Q: The target is a GLPGLI family protein from unclassified Salegentibacter: MKVSTLSLLFFMLLSNLLFSQEYVEINYKGREGVILYRSYFSDKYLQTHQVFNLKISEVYQFEKKLDELGIPYKSYVRKYEGIVKDDQKLISVKMLKNNTLHQYDNPNWKEDKTVYIHSCGIRGIIYNMLTDKIIYNKNYECE

The starting design is a 73-residue minibinder: MTIYVHVSSPSDLNPAALVAFVVDQIKDIERLDEPQTVRVRNRAEGTYGDVTIRQDDDDPDALVVHITYGRLQ

Co-folded model of the target and the binder:
């Protein structure tokens, strides 16, 4: 069977479209995280958030930016999502510490679909992919 | 950029979709300082992919990818 270059390209594109999962696990220089895809989120969440699927390369660029800024946050695990807001592609990250994982009594934090904005030990970071800037970085302490 | 892919897979599984996904995910990487790991799980199919990505020792414009594809237990 002869396979043309165009047919091979179509097979690669179709394979990529057919390979679907809710998240992938990454480990960047010992920094554990999950990239959350659209299928991870509820329909209700997707009605109010324009989520797009981040590439591993784009997440690595974000982590390199943290290294350049001297703020690698090595004691956290990460949940990354891609969001479009005002025509800007953003990486929105929830960073969780070990005590936050224990506090939620959830040893499988990768599967936990609850959204925590003001929970003890969580840090929220928003990175603008177009401007290469961190535009939000806040650690939420227990009250 | 050149991406060398090495796959270990059971003979009755087709890793093609996983390979295409990984290549698309990493093709824009220009430089890795050290090996990185990725784990992909497809719970609907009951499969997983364990991926290691490193810079080629001899060619700075090449990445080497090792993929182990298998069934979730």

Where do they meet?

A: The binder's first helix and the loop after it lie against target F19, Y37, K55, I56, S57 and Y60, and the loop also reaches target K29 and K64. The binder's second strand pairs with the target strand running from V24 to Y28. Nothing here is measured: structures and outcomes alike are computed predictions.

Q: The first step is A to K at position 16, in the binder's first helix, where alanine has no steady contact with the target. Which binds more tightly, this variant or the start?

A: Neither; they look equivalent in the prediction. Lysine finds no lasting partner either, which probably explains it. The start remains the running best.

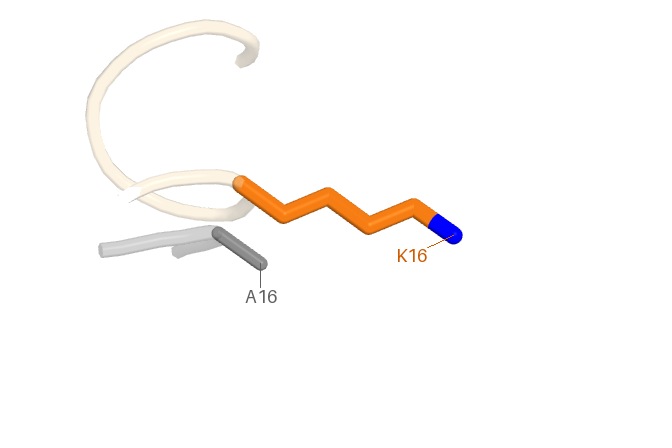
A to K at binder position 16, with the old side chain gray and the new one orange; target residues, blue in close-ups, are too distant to appear here. Only one of the repeated predictions is pictured each time, with dashes for its possible hydrogen bonds; the description keeps to bonds found in a majority of the models.

Q: In the same helix, A17 grazes target F19, while L18 has no steady partner. What are A to G at position 17 and L to Q at position 18 together likely to do to binding?

A: Likely diminish it greatly. The binder can no longer be placed confidently on the target. Glycine may loosen the helix, or glutamine may upset the binder's own packing, but their effects can't be separated.

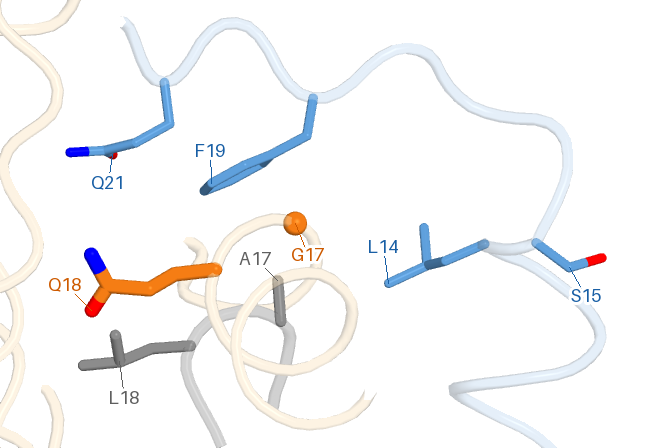
A to G at position 17 and L to Q at position 18, near target L14, S15, F19 and Q21.

Q: Binder I29, in the loop, rests against target S57 and Y60. Does I to V at position 29 give the target a stronger partner?

A: No, a far weaker one is predicted, with no reliable binding arrangement. Valine is only one carbon smaller, so this contact may depend on isoleucine's full reach.

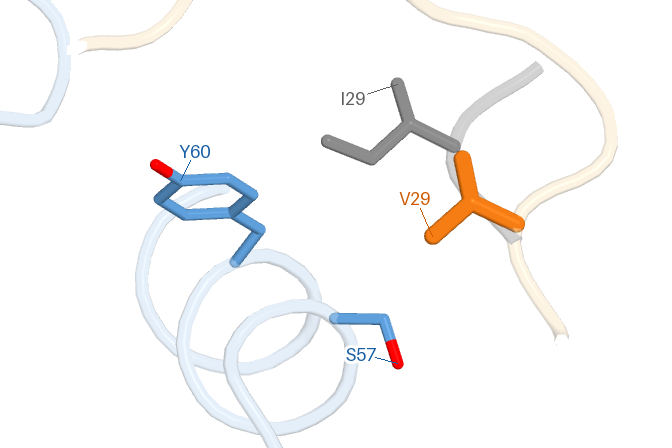
I to V at position 29, beside target S57 and Y60.

Q: Helix residue F21 packs against target F19 and Y37, and loop residue D33 forms a salt bridge with target K29. With F to I at position 21 and D to F at position 33, which binds more tightly, the variant or the running best?

A: The running best, by a wide predicted margin. The variant's placement is uncertain. Losing the aromatic packing, the charge pair or both could be responsible.

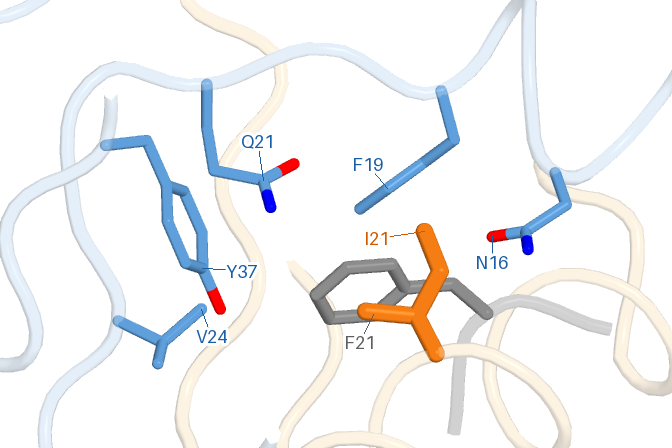
F to I at position 21, overlaid on the earlier pose near target F19, V24 and Y37.

Q: Binder D24, in the helix, makes a salt bridge with target K55. What's D to N at position 24 likely to do to binding?

A: Likely diminish it. Asparagine only brushes K55. Binder D28 takes up a bridge to that lysine and binder R43 gains a hydrogen bond to target Y23, but these apparently don't make up for the lost pairing.

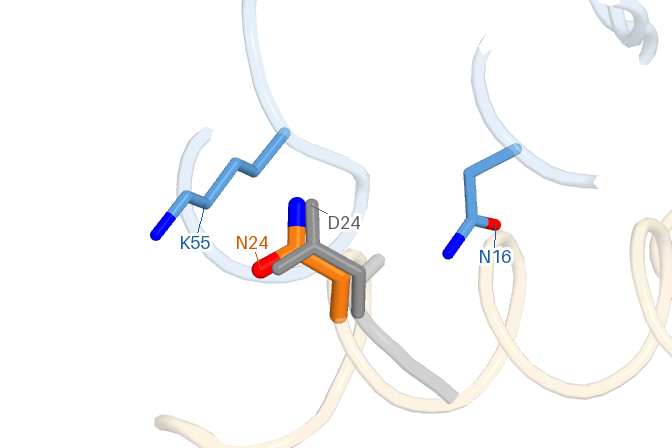
D to N at position 24, with target N16 and K55.

Q: Does D to L at position 33, replacing the aspartate that lies against target K29 and pairs with its charge, make a stronger partner?

A: No, a much weaker one is expected, and no dependable pose emerges. Leucine branches like aspartate but has no charge, suggesting that shape alone isn't enough beside this lysine.

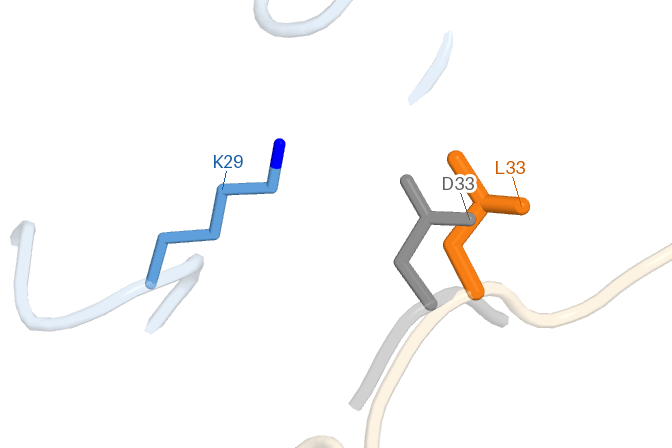
D to L at position 33, beside target K29.

Q: Helix residue Q25 packs against target K55 and I56 and hydrogen-bonds to the I56 backbone, while its own backbone bonds to target S57. Compare M in its place, Q to M at position 25, with the running best: which binds more tightly?

A: The running best is predicted to, by far. The variant has no convincing placement. Methionine is similar in length but cannot donate a side-chain hydrogen bond, which the target backbone probably needs here.

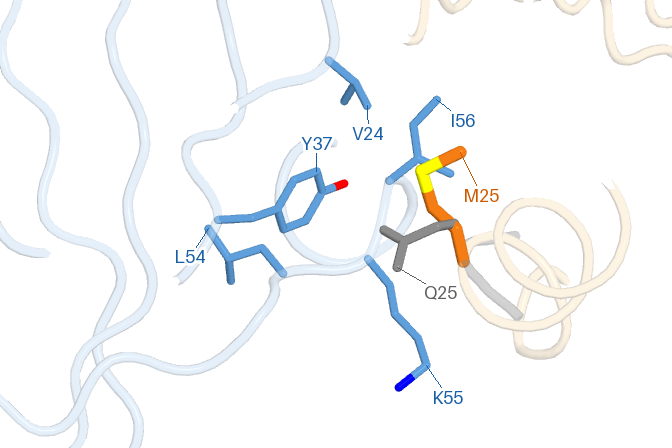
Q to M at position 25, near target Y37, L54, K55 and I56.

Q: What's Q to E at position 25 likely to do, exchanging that amide at the target I56 backbone for an acid?

A: Likely diminish binding sharply. The model cannot settle on a complex. Glutamate keeps glutamine's shape but lacks its donor, and its charge may sit poorly near backbone carbonyls.

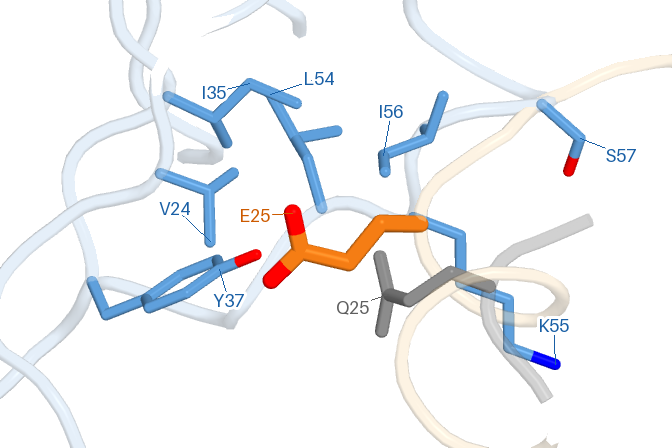
Q to E at position 25, overlaid on the earlier pose near target K55, I56 and S57.

Q: Binder I29 touches target S57 and Y60, and strand residue R39 lies against target E25, pairing backbones with it. Do I to W at position 29 and R to H at position 39 make a stronger partner?

A: No, a far weaker one in the prediction, without a trustworthy pose. Tryptophan may be too bulky, or histidine may suit the acidic E25 less well; neither edit is isolated.

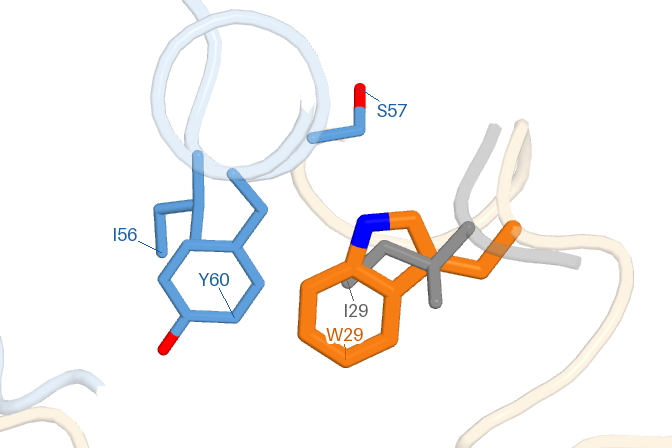
I to W at position 29, with target I56, S57 and Y60.

Q: Take I to M at position 29, at the same contact with target S57 and Y60. Which binds more tightly?

A: The running best does, as modelled. Methionine keeps both contacts and adds target I56, so the contacts don't explain the drop. A flexible chain may hold the loop less firmly than branched isoleucine.

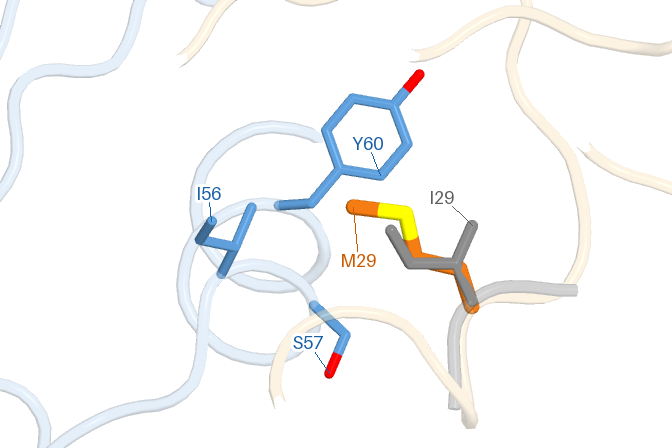
I to M at position 29, with target I56, S57 and Y60.

Q: What's D to W at position 33 likely to do, putting a large ring where the salt bridge to target K29 is?

A: Likely diminish binding greatly, leaving the binder's position unresolved. Leucine and tryptophan fare alike here, which points to the missing carboxylate as the shared cause.

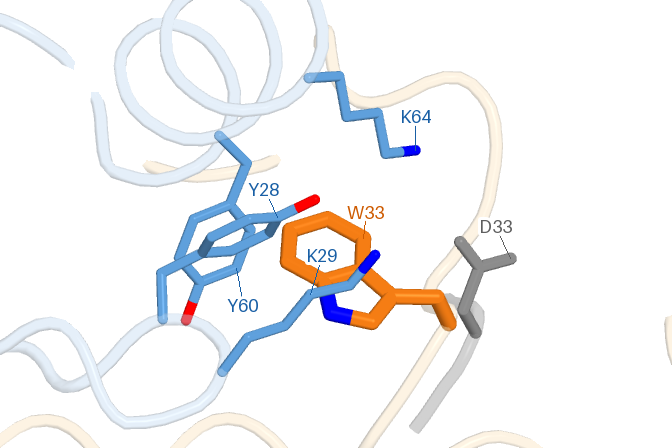
D to W at position 33, overlaid on the earlier pose near target Y28, K29, Y60 and K64.

Q: Binder Q25 bonds with target I56 and S57, and the backbone of loop residue R31 bonds with target K64. Do Q to N at position 25 and R to E at position 31 make a stronger partner?

A: Yes, a stronger one is predicted, and both edits enter the running best. Both positions keep their contacts, while binder R41 loses its salt bridge with target E25, so the contacts don't explain the gain. Asparagine preserves the amide, and glutamate may suit the positive K64 better than arginine, but neither can take the credit alone.

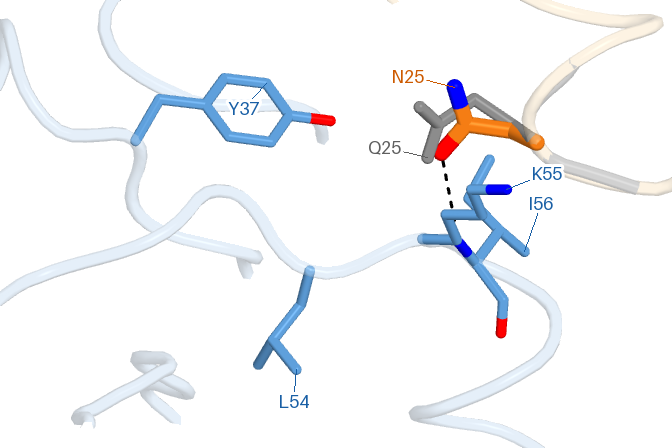
Q to N at position 25, near target Y37, L54, K55 and I56.

Q: Binder V38, in the second strand, sits against target I56. Compare V to L at position 38 with the new running best: which binds more tightly?

A: The running best, by a large computed margin. Leucine touches target I26 as well as I56, binder R41 regains its bridge, and binder N42 meets target F19. Those additions don't account for the loss; perhaps leucine crowds the paired strands.

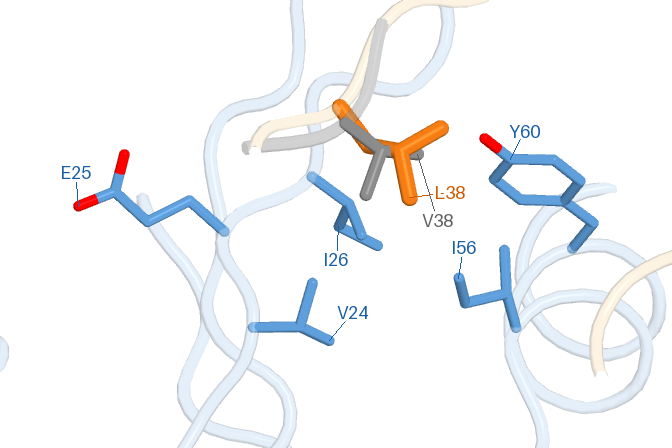
V to L at position 38, among target V24, I26 and I56.

Q: Loop residue E34 leans on target K29. What's E to D at position 34 likely to do to binding?

A: Likely diminish it severely, with no clear docking. The charge is unchanged, so the shorter reach or an altered loop shape may be to blame.

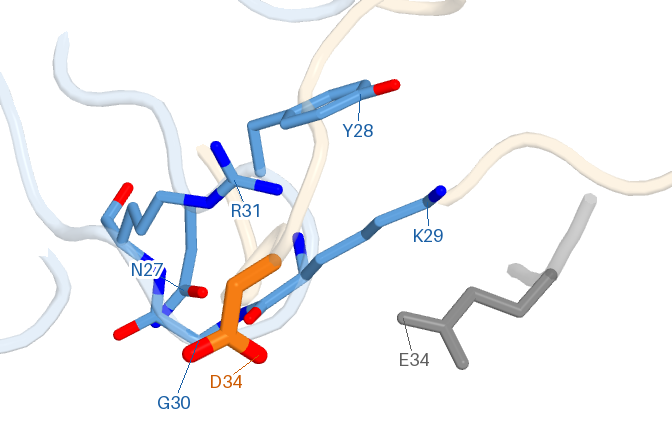
E to D at position 34, overlaid on the earlier pose near target N27, Y28 and K29.

Q: Does E to L at position 34, at that same contact with target K29, make a stronger partner?

A: No, a much weaker one is predicted, again with an uncertain pose. Taken with aspartate, this suggests that the position needs both glutamate's length and its charge.

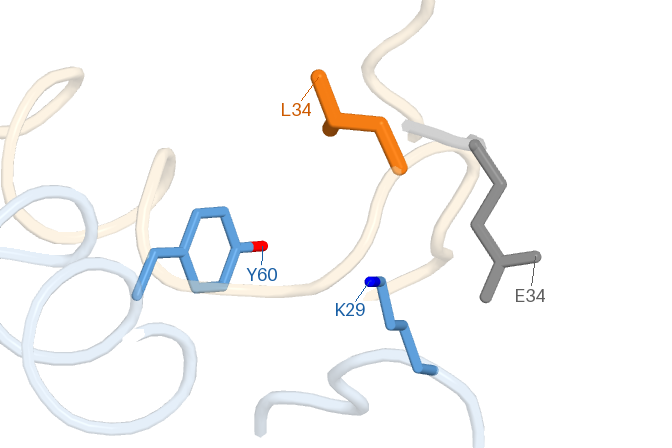
E to L at position 34, overlaid on the earlier pose near target K29 and Y60.

Q: Strand residue Q36 packs against target Y28 and Y60 and hydrogen-bonds to the target K29 backbone. With Q to I at position 36, which binds more tightly?

A: The variant, by a large predicted margin, and it becomes the running best. Isoleucine gives up the hydrogen bond but contacts target I26, Y28, I56 and Y60, a hydrophobic patch that probably suits it better than an amide. The pose shifts: binder A17 meets target L18, the binder E31 backbone switches from target K64 to Y60, and binder D33 trades packing against target K29 for a hydrogen bond to Y28.

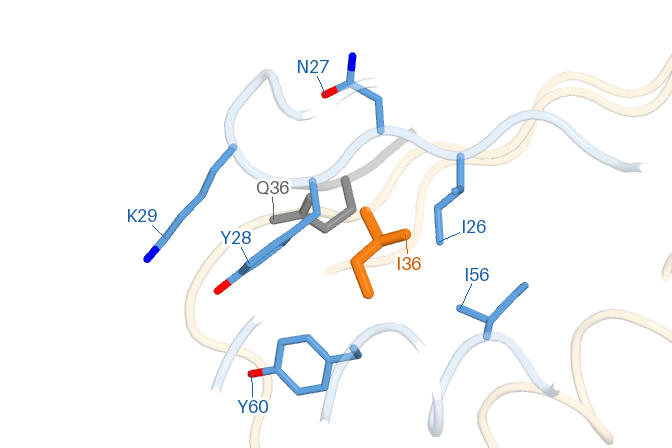
Q to I at position 36, among target I26, Y28, I56 and Y60.

Q: Binder N25 bonds with target I56 and S57, and binder V38 now touches target V24 and I56. What are N to I at position 25 and V to H at position 38 likely to do?

A: Likely diminish binding greatly; no credible complex forms. Isoleucine removes the amide and histidine puts a polar ring among hydrophobic residues, so either could be the cause.

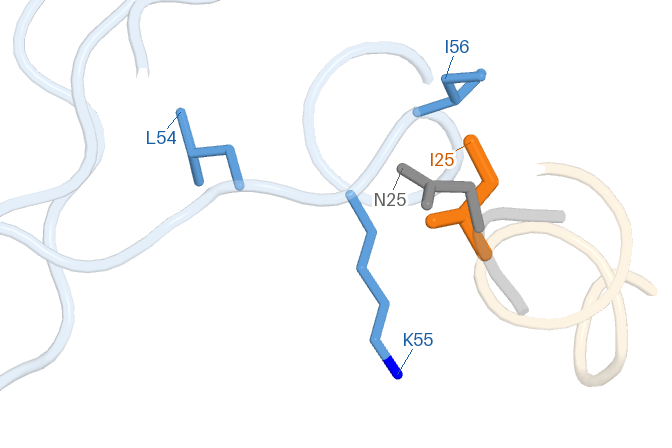
N to I at position 25, overlaid on the earlier pose near target L54, K55 and I56.

Q: In the running best, helix residue D24 only skims target K55. Does D to G at position 24 make a stronger partner?

A: No, an equivalent one is predicted, so the edit isn't kept. Glycine also has little contact, binder D28 bridges to K55, and binder K27 no longer sits near that like charge. Unlike at the asparagine step, D24 has no salt bridge to lose, which may explain the tolerance.

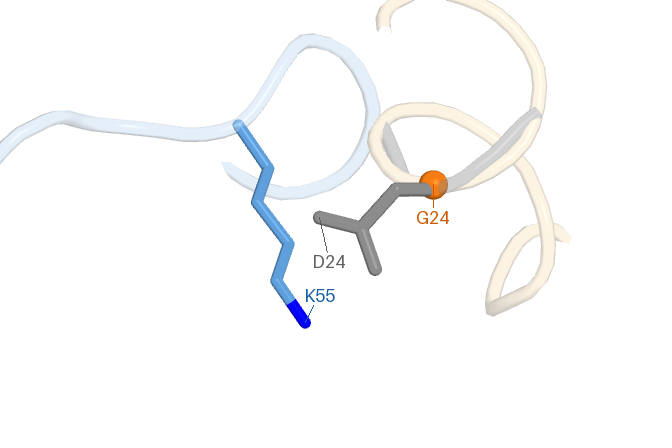
D to G at position 24, beside target K55.

Q: Which design is best overall?

A: The one carrying Q to N at position 25, R to E at position 31 and Q to I at position 36. It is predicted to bind far better than the start, with a confidently modelled interface: MTIYVHVSSPSDLNPAALVAFVVDNIKDIEELDEPITVRVRNRAEGTYGDVTIRQDDDDPDALVVHITYGRLQ

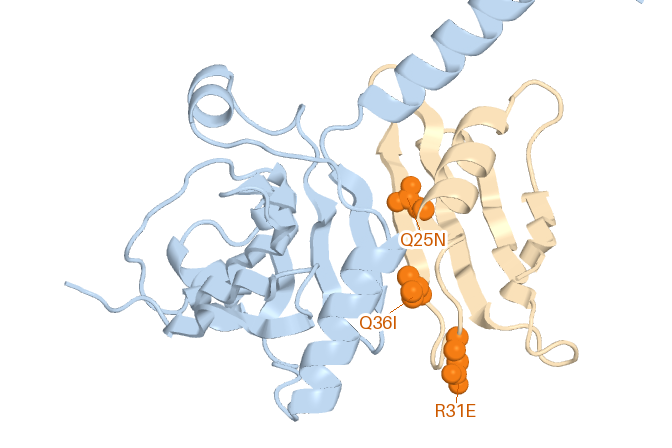
The final complex, with the target pale blue, the binder pale orange and side chains that differ from the start as orange spheres.

Q: What does this target want from a binder?

A: The predictions favor a strand whose backbone at binder positions 37 and 39 pairs with target N27 and E25. On it, they favor isoleucine at 36, filling the patch of target I26, Y28, I56 and Y60, and compact valine at 38.

In the binder's helix and loop, they favor an amide at 25 for the target I56 backbone, isoleucine at 29 against target S57 and Y60, and aspartate at 33 and glutamate at 34 beside target K29. In the final design, D33 also reaches target Y28, Y60 and K64. Binder F21, against target F19 and Y37, and binder E31 belong to that design too, though neither position is edited alone.

They disfavor removing the amide at 25, hydrophobic residues at 33 or 34, and even conservative edits at 29, 34 and 38. Extra contacts alone don't ensure better predicted binding, as methionine at 29 and leucine at 38 show.